Engineer: The target is a predicted transcriptional regulator from Clostridium, possibly a single domain of it: MIGTAIKEAREEKGMTQQELGQMSFLSDKTISAIETGRRNLTKDNLRIICKELDNPFIYFQAASEVTGDVFNINWLDGEAADLHRAAVREKVVEEFDEAIQAISLVKTSKNPKTCTMEDVQNIVESIQETIDVYNASAIYIAVMCKEFNLNIQEMFKVQKEKLISRKYIKR

The starting minibinder is: GDAARARAEQNRRRLRFLRRRLGRMDSYLPIDMGFFVRNGFSEEEQEEARRQFRDLKRRVAAAVPAAERAVEASQ

Predicted complex (target, then binder):
Amino acid sequence: MIGTAIKEAREEKGMTQQELGQMSFLSDKTISAIETGRRNLTKDNLRIICKELDNPFIYFQAASEVTGDVFNINWLDGEAADLHRAAVREKVVEEFDEAIQAISLVKTSKNPKTCTMEDVQNIVESIQETIDVYNASAIYIAVMCKEFNLNIQEMFKVQKEKLISRKYIKR
Amino acid sequence: GDAARARAEQNRRRLRFLRRRLGRMDSYLPIDMGFFVRNGFSEEEQEEARRQFRDLKRRVAAAVPAAERAVEASQ
Repeated sequence: MIGTAIKEAREEKGMTQQELGQMSFLSDKTISAIETGRRNLTKDNLRIICKELDNPFIYFQAASEVTGDVFNINWLDGEAADLHRAAVREKVVEEFDEAIQAISLVKTSKNPKTCTMEDVQNIVESIQETIDVYNASAIYIAVMCKEFNLNIQEMFKVQKEKLISRKYIKR
Repeated sequence: GDAARARAEQNRRRLRFLRRRLGRMDSYLPIDMGFFVRNGFSEEEQEEARRQFRDLKRRVAAAVPAAERAVEASQ
């Protein structure tokens, strides 16, 4: 899975396995083994390869292999998918609006045993709409960073430093 | 003006929400997800939940025509 994402990103840039190997300090045989799934990536090799290919979709695939289907980003590759930046922007705005409406119906003061079916349905729907926001937001971040040559790693670093400075997380 | 345009957009967002909600209601029934069993609801309570779901779906579906008329009126 991640090997396929690396191969596709490399081919998109017109790079040979030898060229990627040179830039990541790996042999072309090692790159081939990684792309076909015969060799696991180390954390350091993943970081270097992701930096050289500058393709955020490899990060999403790496996360998916660790977590499975939970907190996975489902890349849109079906017939209805439109990954042009204008469409991606419109989709994320729509998902925010739908999630806000669904969340507004949720009552947080009840225990599970005292919930009606309507209460539970509202909670389930709010979670589903928030998952849609999660997925659409990740795609928006990835597409906009790629289209405008913004470093996605730096974007996340800035956010983390903000959380540290505001004392929500420790350094 | 800007107020009429804002109201029209609110009407379109409401209609979209109702339609999207209605489309999801066949897929995400909490009793099929085990919520009521895990929280100790009896078979009678589960059957009541199914009836409540059908009623909720009916109420959401019944709201769609009024939302459609509001969108048409704001064109």

Where does it sit?

Analyst: On a mostly helical, acidic surface. The binder's first helix faces target carboxylates from Glu94 to Asp132, and both its helices gather around the target's Met117. All structures and binding outcomes here are computed predictions, not measurements.

Engineer: Is the candidate with binder mutations Phe17 to Leu, Phe35 to Trp and Leu56 to Ala going to bind worse?

Analyst: Yes, worse, the prediction says. Phe17 lies against the target's Glu98, Gln101, Ala102 and Leu105, while Leu reaches only Glu98. Trp35 adds target Cys115 to its neighbours, but Ala56 gives up Glu118 and only grazes Gln121. Lost packing may outweigh the gain, though no single mutation can be blamed.

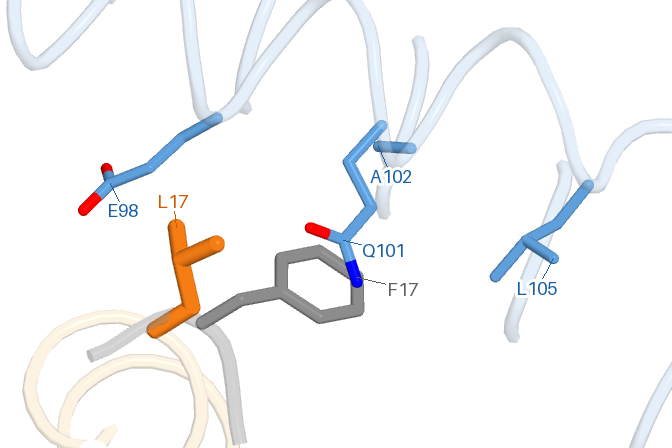
Binder Phe17 to Leu near Glu98, Gln101, Ala102 and Leu105, with the old side chain gray, the new one orange and target residues blue. In every panel, a dashed line is a polar contact in that particular model; the description keeps to bonds found in a majority of the models.

Engineer: Does Arg20 to Trp, in the first helix, push affinity up or down?

Analyst: Up, by prediction, and this becomes the incumbent. Arg20 forms salt bridges with the target's Glu94, Glu95, Glu129 and Asp132, but sits near the positive Lys91. Trp instead rests against Glu98 and Glu129, and binder Arg13 gains a backbone hydrogen bond with target Gln101. Added packing and relief from repulsion may compensate for the lost bridges.

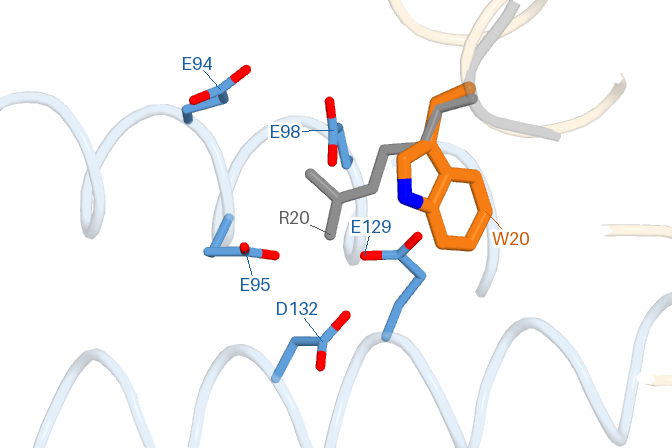
Binder Arg20 to Trp among target Glu94, Glu95, Glu98, Glu129 and Asp132.

Engineer: Is binding impaired by Tyr28 to Thr?

Analyst: Yes, predicted binding is badly impaired. The ring covers the target's Val124, Glu125 and Gln128. The smaller Thr keeps only Val124 and adds a hydrogen bond to Gln121, apparently a poor trade in this design.

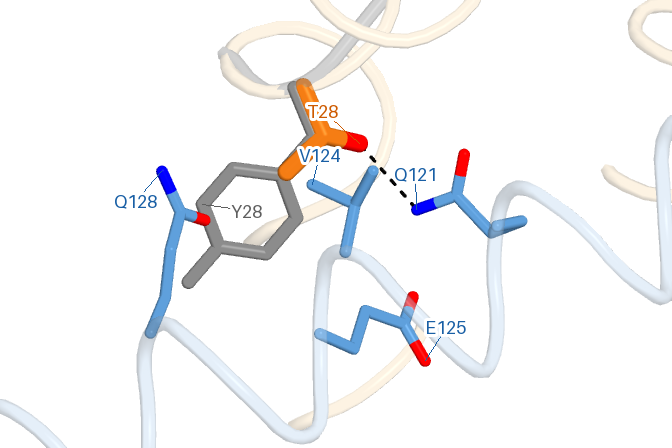
Binder Tyr28 to Thr beside target Gln121, Val124, Glu125 and Gln128.

Engineer: With Leu29 to Tyr, Phe41 to Trp and Ala49 to Gly, does the candidate bind more tightly than the incumbent?

Analyst: No, it is expected to bind far less tightly, and its placement is uncertain. In the incumbent, Leu29 brushes target Met117, Ala49 sits against it, and Phe41, in the loop, leans on target Lys113. Larger rings might crowd this region and Gly might loosen the second helix, but the effects can't be separated.

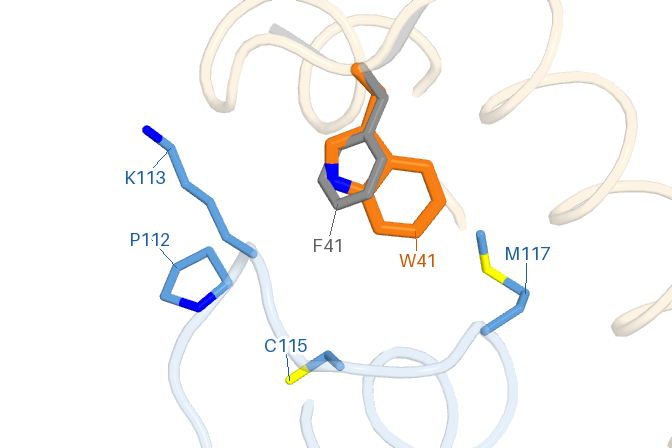
Binder Phe41 to Trp near target Pro112, Lys113, Cys115 and Met117.

Engineer: How would you characterise the impact of Phe17 to Asn on the bound state?

Analyst: The modelled bound state is destabilised. Asn just skims the target's Glu98 and Gln101, leaving Ala102 and Leu105 uncovered. Binder Asp32 gains a hydrogen bond to Gln121, but Arg13 loses its own to Gln101. A small polar group seems a poor substitute for a ring over this nonpolar patch.

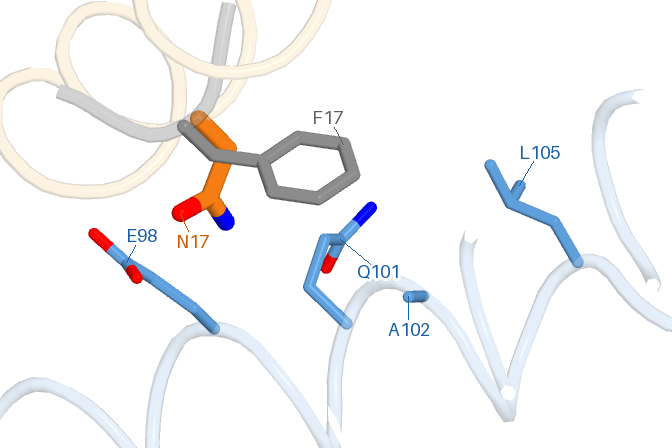
Binder Phe17 to Asn facing target Glu98, Gln101, Ala102 and Leu105.

Engineer: Will Phe53 to Val, in the second helix, weaken binding?

Analyst: Yes, greatly, in the prediction. Phe53 presses against target Met117, and with Val no reliable bound arrangement emerges. Aromatic rings pair well with methionine, and Val is probably too short to fill that space.

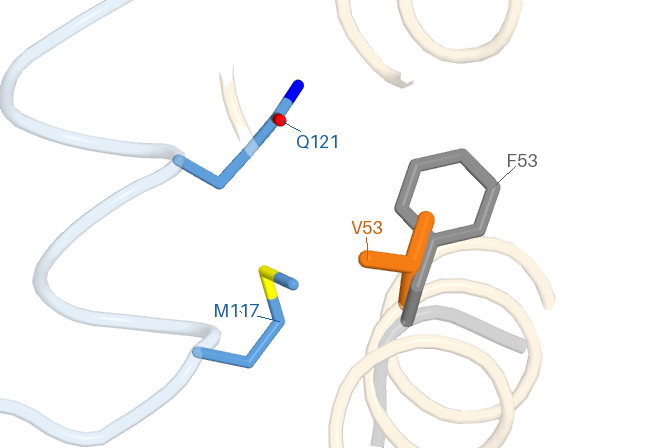
Binder Phe53 to Val beside target Met117 and Gln121.

Engineer: I'd welcome your opinion on Arg21 to Asn, Asn39 to Val and Phe53 to Met together. Up or down?

Analyst: Computed affinity goes far down, with no dependable docking. In the incumbent, Arg21 hydrogen-bonds to target Asn122 and forms a salt bridge with Glu125, Asn39 hardly reaches Pro112, and Phe53 meets Met117. Losing the charge, the ring or both could be responsible.

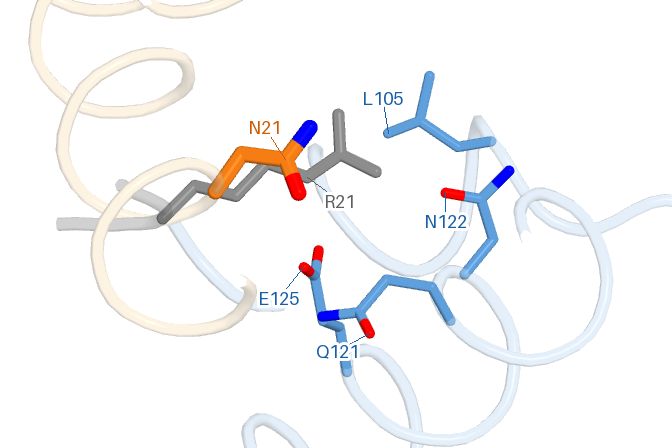
Binder Arg21 to Asn, overlaid on the earlier design's pose, with target Leu105, Gln121, Asn122 and Glu125.

Engineer: Does Arg21 to Asp alone impair binding?

Analyst: Yes, severely, according to the prediction, which no longer settles on a pose. Asp presumably can't span the distance to target Asn122, and it would bring negative charge toward Glu125, Arg's former partner.

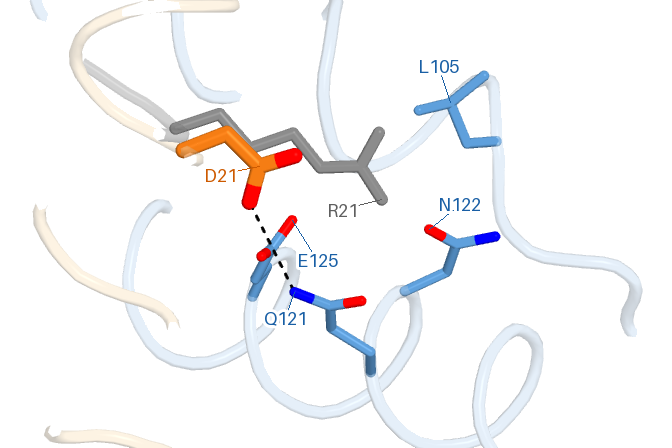
Binder Arg21 to Asp near target Leu105, Gln121, Asn122 and Glu125.

Engineer: Do Arg13 to Val, Met25 to Leu and Phe53 to Leu give tighter binding than the incumbent?

Analyst: No, much weaker binding is predicted, without a trustworthy pose. Val can't reproduce Arg13's salt bridge to target Asp97. Met25 has only glancing contact with Gln121 and Glu125, while Leu53 removes the ring beside Met117. Any of them could contribute.

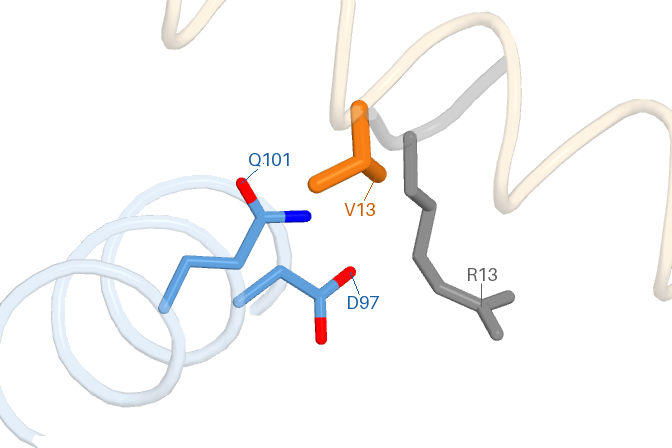
Binder Arg13 to Val beside target Asp97 and Gln101.

Engineer: What does Met33 to Leu do to the bound state?

Analyst: It is strongly destabilised in the model. Met33 only brushes target Met117, and Leu makes no lasting contact. So small a change in contacts doesn't explain so large a drop.

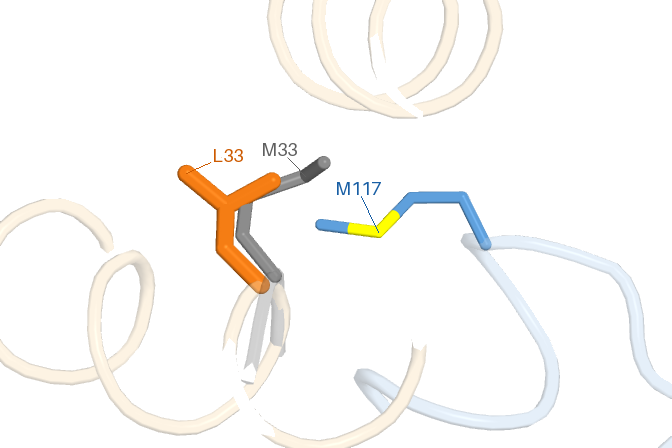
Binder Met33 to Leu near target Met117.

Engineer: Is the candidate with Trp20 to Arg, Tyr28 to Thr and Val60 to Ile going to bind worse?

Analyst: No, better by prediction, and it becomes the incumbent with all these mutations. Arg20 bridges to the target's Glu94, Glu95, Glu98, Glu129 and Asp132, despite Lys91 nearby. Thr28 lies against Val124 and Gln128. Like Val before it, Ile60 makes no persistent target contact. Binder Arg24 gains a hydrogen bond to Gln128's backbone, and Arg21 gains one to Gln121 while losing its Glu125 bridge. Since Thr28 fared badly alongside Trp20, and Trp earlier beat Arg, the benefit seems to depend on the combination.

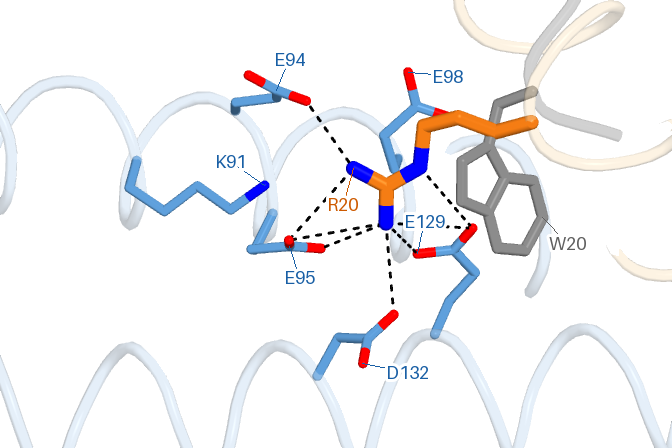
Binder Trp20 to Arg among target Lys91, Glu94, Glu95, Glu98, Glu129 and Asp132.

Engineer: Which way does Arg20 to Glu move affinity?

Analyst: Down, as computed. The salt bridges at that position vanish, Glu sits against the like-charged target Glu98, and binder Phe17 loses touch with Glu98. This acidic cluster accommodates positive Arg or neutral Trp, but appears to repel another carboxylate.

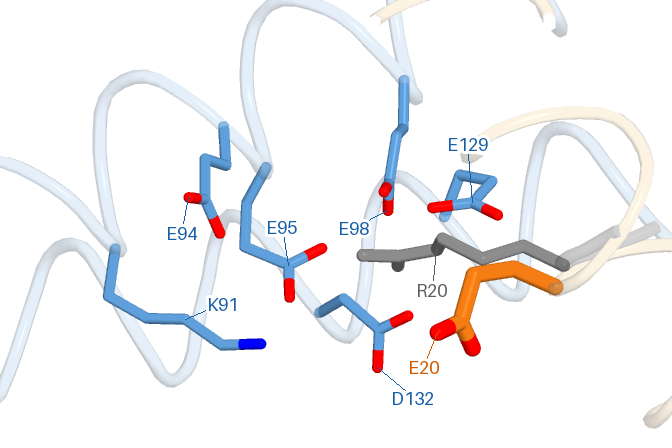
Binder Arg20 to Glu with target Lys91, Glu94, Glu95, Glu98, Glu129 and Asp132.

Engineer: Is binding impaired by Phe17 to Ile, Phe35 to Leu and Phe53 to Trp?

Analyst: Yes, predicted binding is impaired. Ile17 keeps the target's Glu98 and Gln101 but misses Ala102 and Leu105. Leu35 keeps Pro112 and Val120 but loses Cys115, while Trp53 still meets Met117. Thinner coverage is a plausible cause, though the mutations aren't isolated.

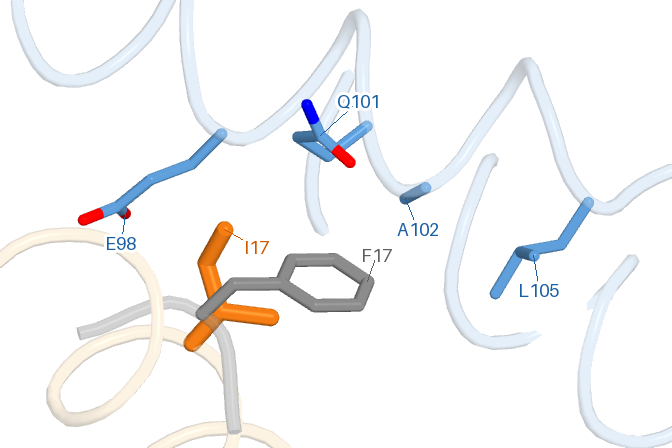
Binder Phe17 to Ile facing target Glu98, Gln101, Ala102 and Leu105.

Engineer: Does the Phe41 to Tyr candidate bind more tightly than the incumbent?

Analyst: No, about as tightly in the prediction, so the incumbent stays. Tyr still leans on target Lys113 and adds hydrogen bonds to the backbone from Pro112 through Cys115. These may merely replace bonds to water.

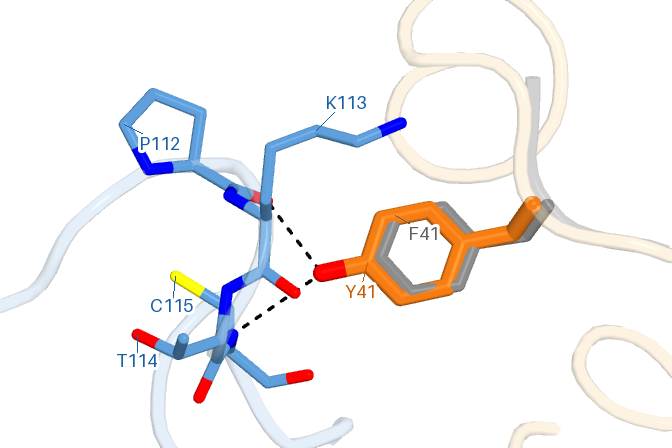
Binder Phe41 to Tyr beside target Pro112, Lys113, Thr114 and Cys115.

Engineer: How do Phe17 to Val, Met25 to Gln and Phe36 to Ala affect the bound state?

Analyst: The computed bound state is greatly destabilised. Val17 merely grazes target Gln101, Gln25 drops the contact with Gln121, and Ala36 abandons Met117 and Val120. Salt bridges appear from binder Arg21 to Glu125 and binder Glu45 to Lys113, but seemingly can't offset the combined loss of packing.

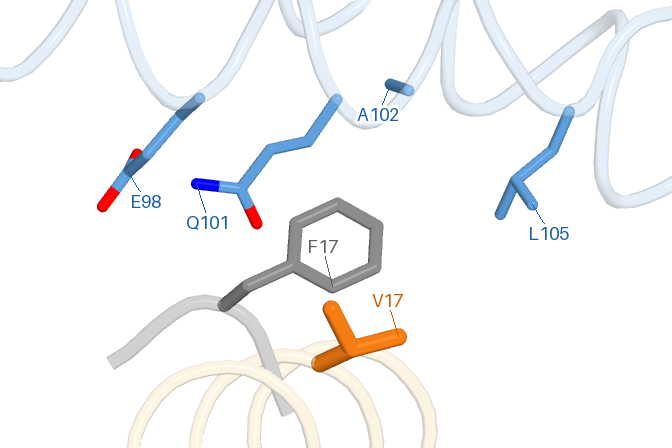
Binder Phe17 to Val near target Glu98, Gln101, Ala102 and Leu105.

Engineer: Which design comes out best overall?

Analyst: The one carrying Tyr28 to Thr and Val60 to Ile, with the original Arg20 restored. It is predicted to bind far better than the start, with a confidently modelled interface: GDAARARAEQNRRRLRFLRRRLGRMDSTLPIDMGFFVRNGFSEEEQEEARRQFRDLKRRIAAAVPAAERAVEASQ

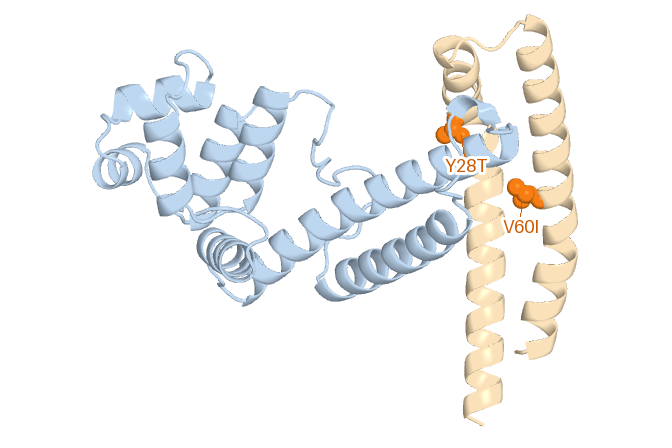
The final complex, with the target pale blue, the binder pale orange and side chains that differ from the start as orange spheres.

Engineer: So what does this target want from a binder?

Analyst: The predictions favor arginines at binder positions 13, 16, 20, 21 and 24, facing the acidic surface, though Trp can also serve at 20. They favor Phe17 over the target's Ala102 and Leu105, and Phe53 against Met117. Binder Phe35, Phe36 and Leu56 extend that packing, though they change only in combinations. Position 41 accepts Phe or Tyr, and Thr28 is favored only together with Arg20 and Ile60. The predictions argue against acids at 20 or 21, smaller side chains at 17 or 53, and Leu in place of Met33.